# Shaping a minibinder against a polyketide cyclase

A tryptophan on a loop marks this binding site on a polyketide cyclase from Chloroflexota. Around it lie aromatic side chains, a stretch of β-sheet and several arginines. The structures here are modeled rather than measured, so every effect on binding is a prediction.

Target sequence: MNKSIANIALNDGERAATRHRFQTVWRTPAGVERVWETLAHYSAWATWWRGVRKVEALRRGDENGVGAVLRQGWRSWFPYTLVFDLEMILIEKKRLLEGRASGDLEGVCKWTFSPVNGGTEIRFDADVRTSRWWMNLPLPFAPQIIRASFETIMRWGREGLERKLGTPVELRI

Starting binder, 63 residues: MSEKEAAKAYFRSFLYNLSEQRASAEEEAEDEEDEWRANAMTDEELEEAIEEVEAIVESYYNQ

Folding the sequences together gives this model.
Amino acid sequence: MNKSIANIALNDGERAATRHRFQTVWRTPAGVERVWETLAHYSAWATWWRGVRKVEALRRGDENGVGAVLRQGWRSWFPYTLVFDLEMILIEKKRLLEGRASGDLEGVCKWTFSPVNGGTEIRFDADVRTSRWWMNLPLPFAPQIIRASFETIMRWGREGLERKLGTPVELRI
Amino acid sequence: MSEKEAAKAYFRSFLYNLSEQRASAEEEAEDEEDEWRANAMTDEELEEAIEEVEAIVESYYNQ
């Protein structure tokens, strides 16, 4: 895949919404109940998840949390804070958290929790589009930059979760 | 200038300009939306960003 610098310069001003699919899988000896209590408390992520800079509740959900809306400010090593609202649309206790993002990220994010022999498997899936022009750069490296930013945020989350749980949290892919 | 070195120079300038735009917005910010994004980038943070991007460029051209 060879693209010249001239092509990069000519496409610098063009913007298009780009679909991004992210997946990560973690494994921990911690039981699903402890994992759930930590990750399902998404209003407190800013207290332990490096890169989750600010969380503000905009709307309370029902007694199970569905319909809650929280504004999120996220920043990796890339010098821009992403601001988006996350609405909780499906919650299955100790199994599933699903939210709809709008703002700088638009789409669906889902956490899945599975008891396994010796602990819990934690899966994160996101299918989102970006609306900021710099995140849709016409450069050949833009996908790699976006992916590296996601991997950094998730690594910081894995490390933060280890501290919260007091047990290892391993990346499985 | 090689393609790799030109790409590095371009991204360095891009990151610098993005950092300046954010600093400018913070100086003029008077509403809550600008406050959410009003994070001046320290020299250390900018250096980290440049290092990460340059590593991506190196990997792309050396494979």

The binder's third helix lies against that tryptophan, target Trp77, and reaches target Phe141. Its first helix covers target Phe78, Pro79 and neighboring hydrophobic residues, while its second helix meets the sheet. Each variant is made from the best design so far and compared with it.

## 1. E45K and A49L

Editing helix 3 with E45K and A49L gives a predicted loss. Binder Glu45 originally forms a salt bridge with target Arg75, and binder Ala49 rests against target Trp77. Charge repulsion or crowding could be responsible, but the variant cannot be placed reliably on the target, so its contacts are unknown. The starting design stays.

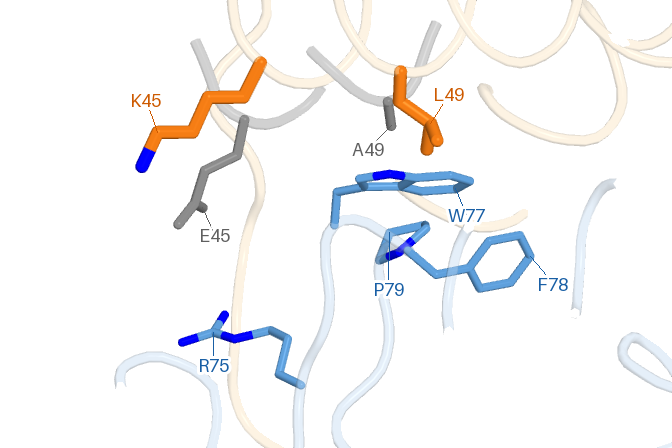
Edits E45K and A49L near target Arg75 and Trp77, with old side chains gray, new ones orange and target residues blue. Only one of the repeated predictions is pictured each time, with dashes for its possible hydrogen bonds; only those that persist from model to model count as bonds in the text.

## 2. R22M and N39D

A predicted gain follows from R22M in helix 1 and N39D in a loop. Binder Met22 keeps the arginine's contact with target Tyr80. Binder Asp39 trades a hydrogen bond to target Thr81 for salt bridges with target Arg53 and Arg75, plus a backbone hydrogen bond to the latter. Binder Glu32 and Glu48 also gain salt bridges. Both edits make the binder more negative, which plausibly suits this arginine-rich surface, and both are carried forward.

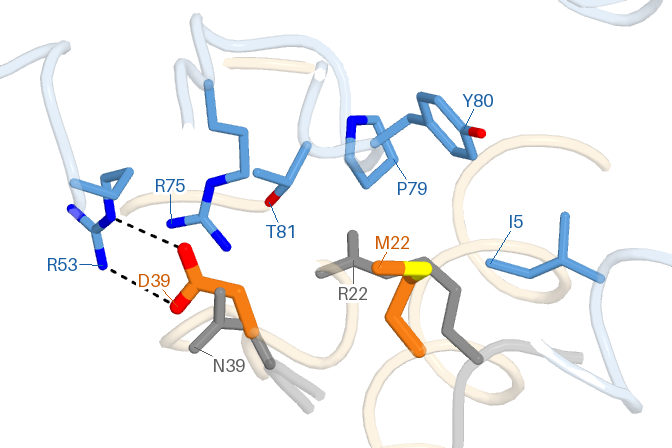
Edits R22M and N39D with target Arg53, Arg75, Tyr80 and Thr81.

## 3. A7G and F14Y

Predicted binding is essentially unchanged by A7G and F14Y in helix 1. Binder Gly7 lacks the methyl group that touched target Phe141, while binder Tyr14 meets target Phe78 and Leu137 as phenylalanine did. The added hydroxyl finds no evident partner, and neither edit is kept.

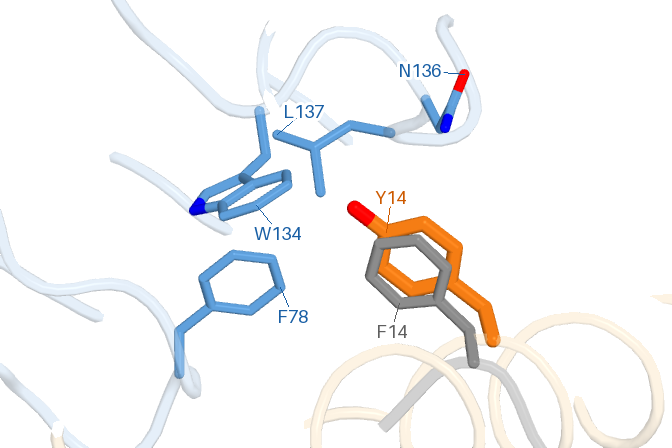
Edit F14Y beside target Phe78, Trp134 and Leu137.

## 4. D31E and E45K

Pairing the loop edit D31E with E45K produces a predicted loss. Binder position 31 has no lasting contact with the target in either form. Binder Lys45, however, gives up the salt bridge to target Arg75, and contacts elsewhere disappear too. The charge reversal is the likelier cause, and both edits are dropped.

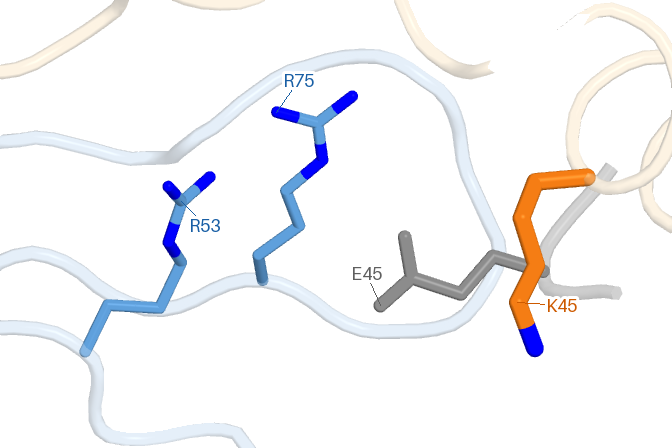
Edit E45K near target Arg53 and Arg75.

## 5. F11A and D39N

With F11A in helix 1 and the reversion D39N, the prediction holds level. Binder Ala11 still reaches target Phe141 but loses Leu139 and Ile145. Binder Asn39 only grazes the target arginines that aspartate paired with. The contacts do not explain why this costs so little. The binder retains Phe11 and Asp39.

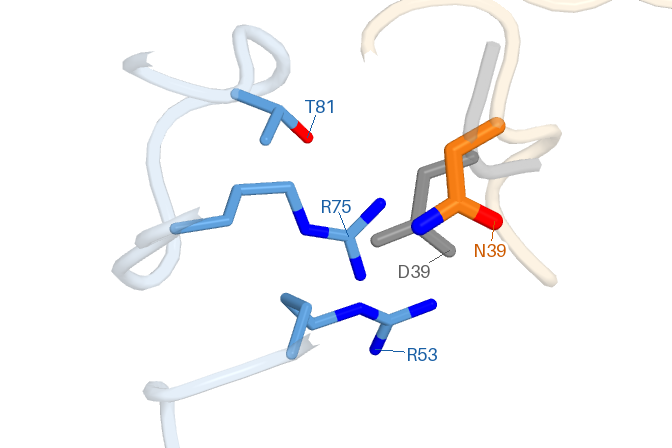
Edit D39N with target Arg53, Arg75 and Thr81.

## 6. R37D and E52F

R37D in helix 2 and E52F in helix 3 bring a large predicted loss, and both are discarded. Binder Arg37 had hydrogen-bonded to target Tyr80 and Thr81 and paired with target Asp104, which an aspartate might repel. Binder Glu52 had touched target Trp77, where a rigid ring might fit poorly. No dependable model of the complex emerges to test either explanation.

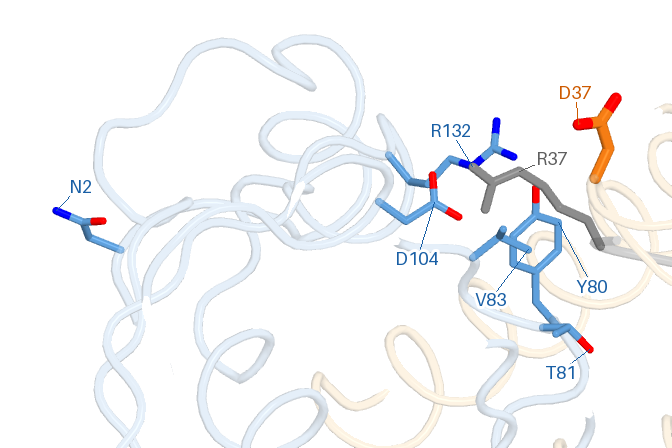
Edit R37D among target Tyr80, Asp104 and Arg132.

## 7. K4E and R37Y

Neither a predicted gain nor a loss comes from K4E and R37Y. Binder position 4, in helix 1, stays clear of the interface. Binder Tyr37 keeps contact with target Tyr80 and Val83, replaces the salt bridge to target Asp104 with a hydrogen bond, and meets target Arg132 without a like charge. These changes may offset each other. The best design so far stands.

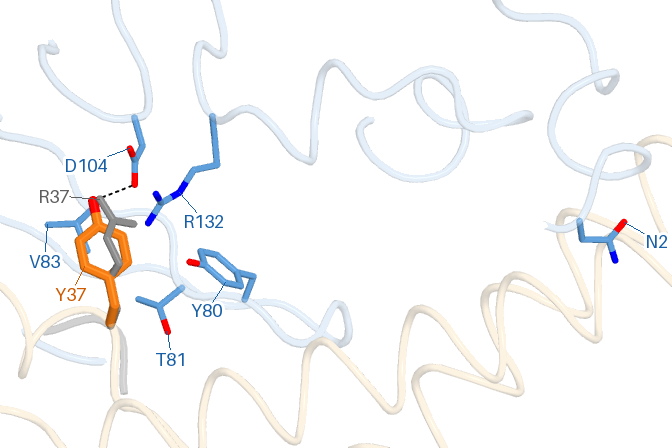
Edit R37Y with target Tyr80, Val83, Asp104 and Arg132.

## 8. W36D and D39W

The variant carrying W36D and D39W shows a predicted loss. Binder Trp36, in helix 2, had spread across the target sheet at Lys54 to Glu56, Arg71 to Gly73 and Val83. Aspartate pairs with target Lys54 but covers little and sits near the negative target Glu56. Binder Trp39 exchanges salt bridges for contact with target Arg75, Pro79 and Tyr80, and the binder shifts. Lost burial and lost charge pairing may both contribute, and neither edit survives.

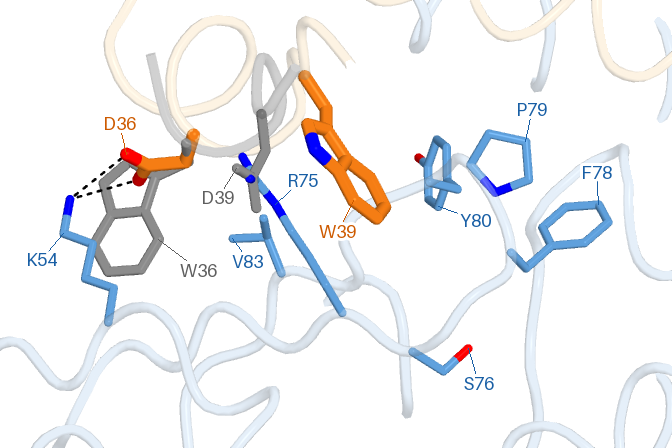
Edits W36D and D39W with target Lys54, Arg75, Pro79, Tyr80 and Val83.

## 9. Y10W and V57F

Enlarging side chains through Y10W in helix 1 and V57F in helix 3 leads to a predicted loss. Binder Trp10 loses tyrosine's faint contact with target Leu139. Binder Phe57 still meets target Phe141, but its neighbor Ile56 separates from target Trp77 and Phe141. The added bulk may disturb the fit of helix 3, and the pair is set aside.

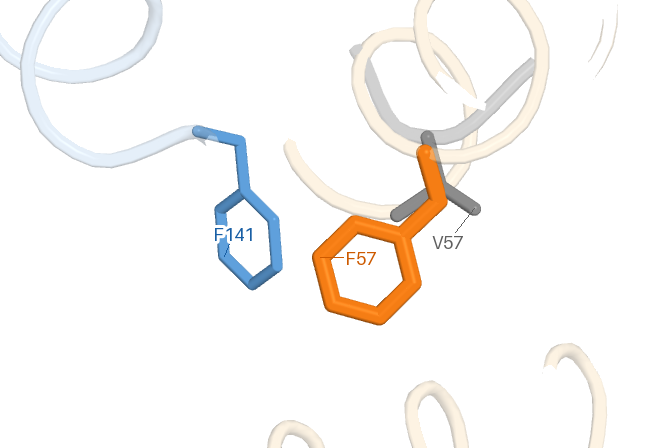
Edit V57F beside target Phe141.

## 10. R37V and A40W

R37V with the loop edit A40W registers a predicted loss. Binder Val37 holds none of arginine's contacts, probably because it is too short and has no polar group. New hydrogen bonds, a backbone one from binder Trp40 to target Arg75 and another from binder Asp39 to target Thr81, apparently cannot compensate. Neither edit is adopted.

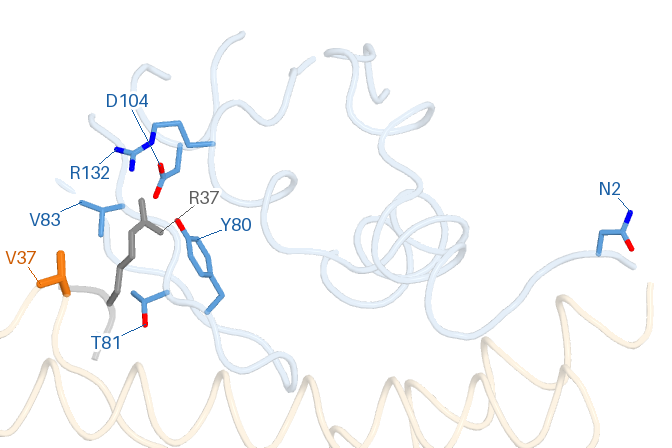
Edit R37V near target Tyr80, Val83 and Asp104.

## 11. E52I and V57I

The helix 3 edits E52I and V57I yield a predicted gain, and both are kept. Their partners remain target Trp77 and Phe141, respectively, although binder Ile56 loses touch with the tryptophan. Isoleucine plausibly offers these rings more nonpolar surface without the bulk of phenylalanine, which appeared at these positions in variants 6 and 9. Their separate contributions are unknown.

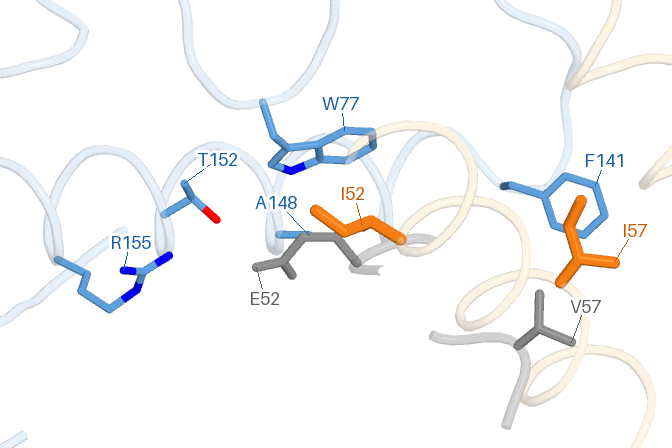
Edits E52I and V57I with target Trp77, Phe141 and Ala148.

## 12. L15F and V53A

L15F in helix 1 and V53A in helix 3 leave predicted binding about where it was. Binder Phe15 adds target Trp77 to leucine's contacts with target Phe78 and Pro79. Binder Ala53 still touches that tryptophan, though with a smaller side chain. A benefit at one position could mask a cost at the other. This variant is not carried forward.

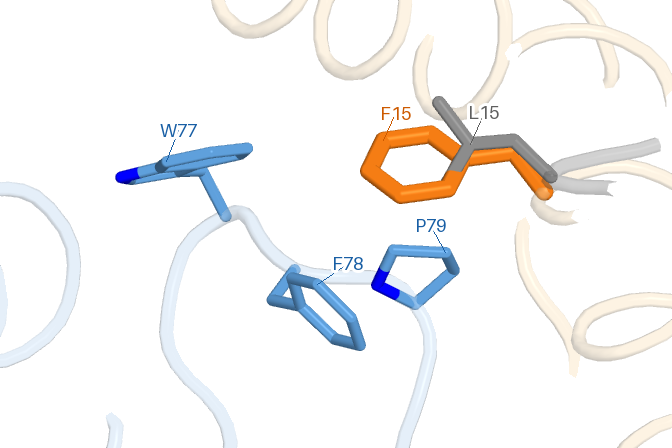
Edit L15F beside target Trp77, Phe78 and Pro79.

## 13. F14L and L15F

Combining F14L with L15F results in a predicted gain. Binder Phe15 again reaches target Trp77, while binder Leu14 leaves target Phe78, Leu137 and Pro138 for Trp133. Binder Met22 also settles against target Arg75, Pro79 and Tyr80. Moving the ring one position along helix 1 may match the target loop better, though neither edit is tested alone. Both enter the best design so far.

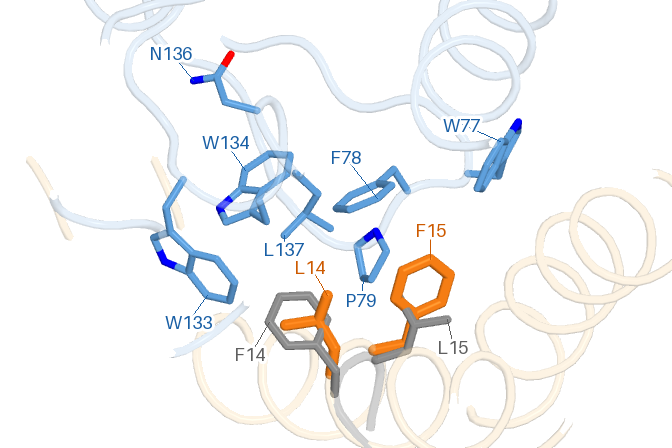
Edits F14L and L15F with target Trp77, Phe78, Pro79 and Trp133.

## 14. L18G and D39N

For L18G in helix 1 together with D39N, the outcome is a predicted loss. Binder Leu18 had rested on target Phe78 and Pro79, whereas glycine merely brushes that loop and tends to destabilize helices. Binder Asn39 replaces salt bridges with hydrogen bonds to target Arg53 and Arg75. Since variant 5 tolerated D39N, the missing leucine is the stronger suspect. Both edits are rejected.

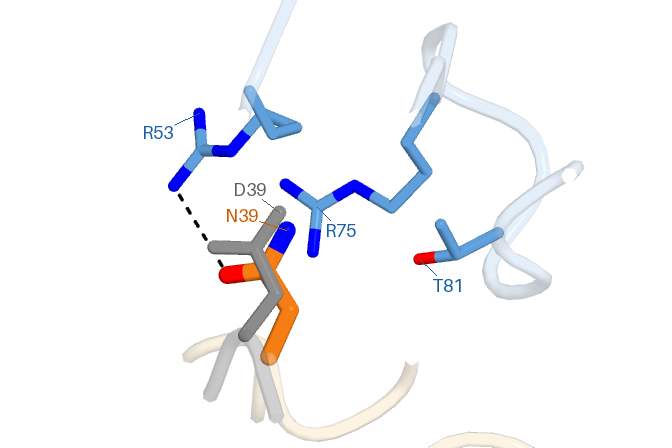
Edit D39N near target Arg53, Arg75 and Thr81.

## 15. Y10F and R37Y

Y10F and R37Y deliver a predicted gain and are retained. Binder position 10 moves from target Ile5 to Leu137, a suitable partner for a nonpolar ring. Binder Tyr37 lies against target Tyr80, Thr81 and Val83 and hydrogen-bonds to target Asp104 and Arg132, as a hydroxyl can both donate and accept. Binder Leu18 and Gln21 also reach target Tyr80. R37Y made no clear difference in variant 7, so the gain may depend on Y10F or on the intervening edits.

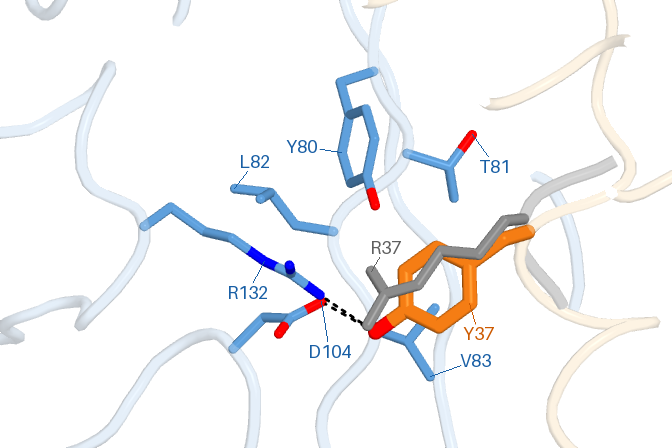
Edit R37Y among target Tyr80, Thr81, Val83, Asp104 and Arg132.

## 16. A6K and Q21E

The prediction scarcely moves with A6K and Q21E in helix 1. Binder position 6 has no stable target partner before or after, and binder Glu21 touches target Tyr80 as the similarly shaped glutamine did. Neither new charge forms a salt bridge, and neither edit is kept.

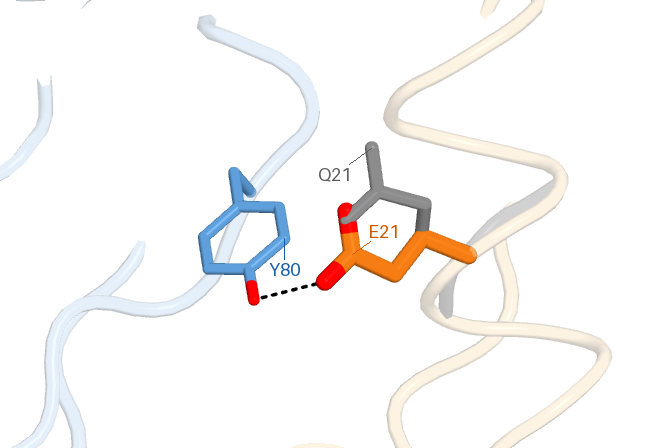
Edit Q21E beside target Tyr80.

## 17. Y37W and I52E

A predicted loss accompanies Y37W and the reversion I52E, so both are dropped. Binder Trp37 abandons the hydrogen bonds to target Asp104 and Arg132 and lands on the patch of sheet previously covered by binder Trp36, suggesting a rearrangement. Binder Glu52 still touches target Trp77 but returns a charge to its side. Either change could be costly.

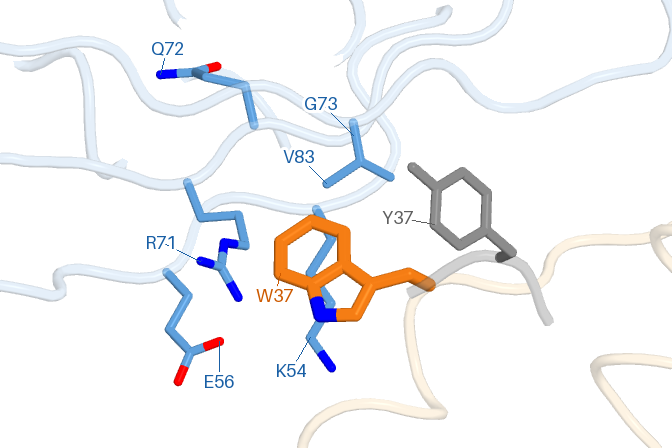
Edit Y37W, with the old binder laid onto the new pose, near target Lys54, Glu56, Arg71 and Val83.

## What this target wants from a binder

Variant 15 is the best design overall, with a large predicted gain over the start and a confidently modeled interface. It carries Y10F, F14L, L15F, R22M, R37Y, N39D, E52I and V57I.

Final sequence: MSEKEAAKAFFRSLFYNLSEQMASAEEEAEDEEDEWYADAMTDEELEEAIEIVEAIIESYYNQ

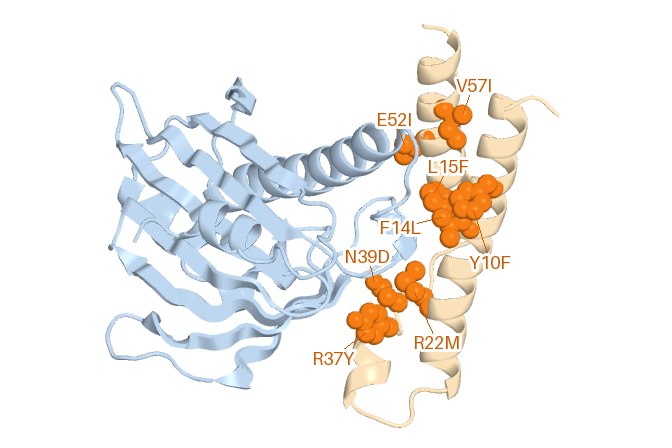
The final complex, with the target pale blue, the binder pale orange and side chains that differ from the start as orange spheres.

The predictions favor a broad hydrophobic face. Binder Phe15, Leu18 and Met22 cover the target loop from Trp77 to Tyr80, while binder Phe10 and Leu14 meet target Leu137, Trp133 and Trp134. On helix 3, medium-sized aliphatic residues, Ile52 and Ile57, suit target Trp77 and Phe141.

Beside that face, the models favor a broad ring at binder position 36 to cover the sheet, and tyrosine or arginine at 37 to reach target Asp104. Acidic residues at binder positions 39 and 45 complement target Arg53 and Arg75, although asparagine can be tolerated at 39.

Because the edits come in pairs, each preference is an inference. With that caution, the predictions argue against lysine at binder position 45, glycine at 18, aspartate at 36, phenylalanine at 52 or 57, and aspartate, valine or tryptophan at 37.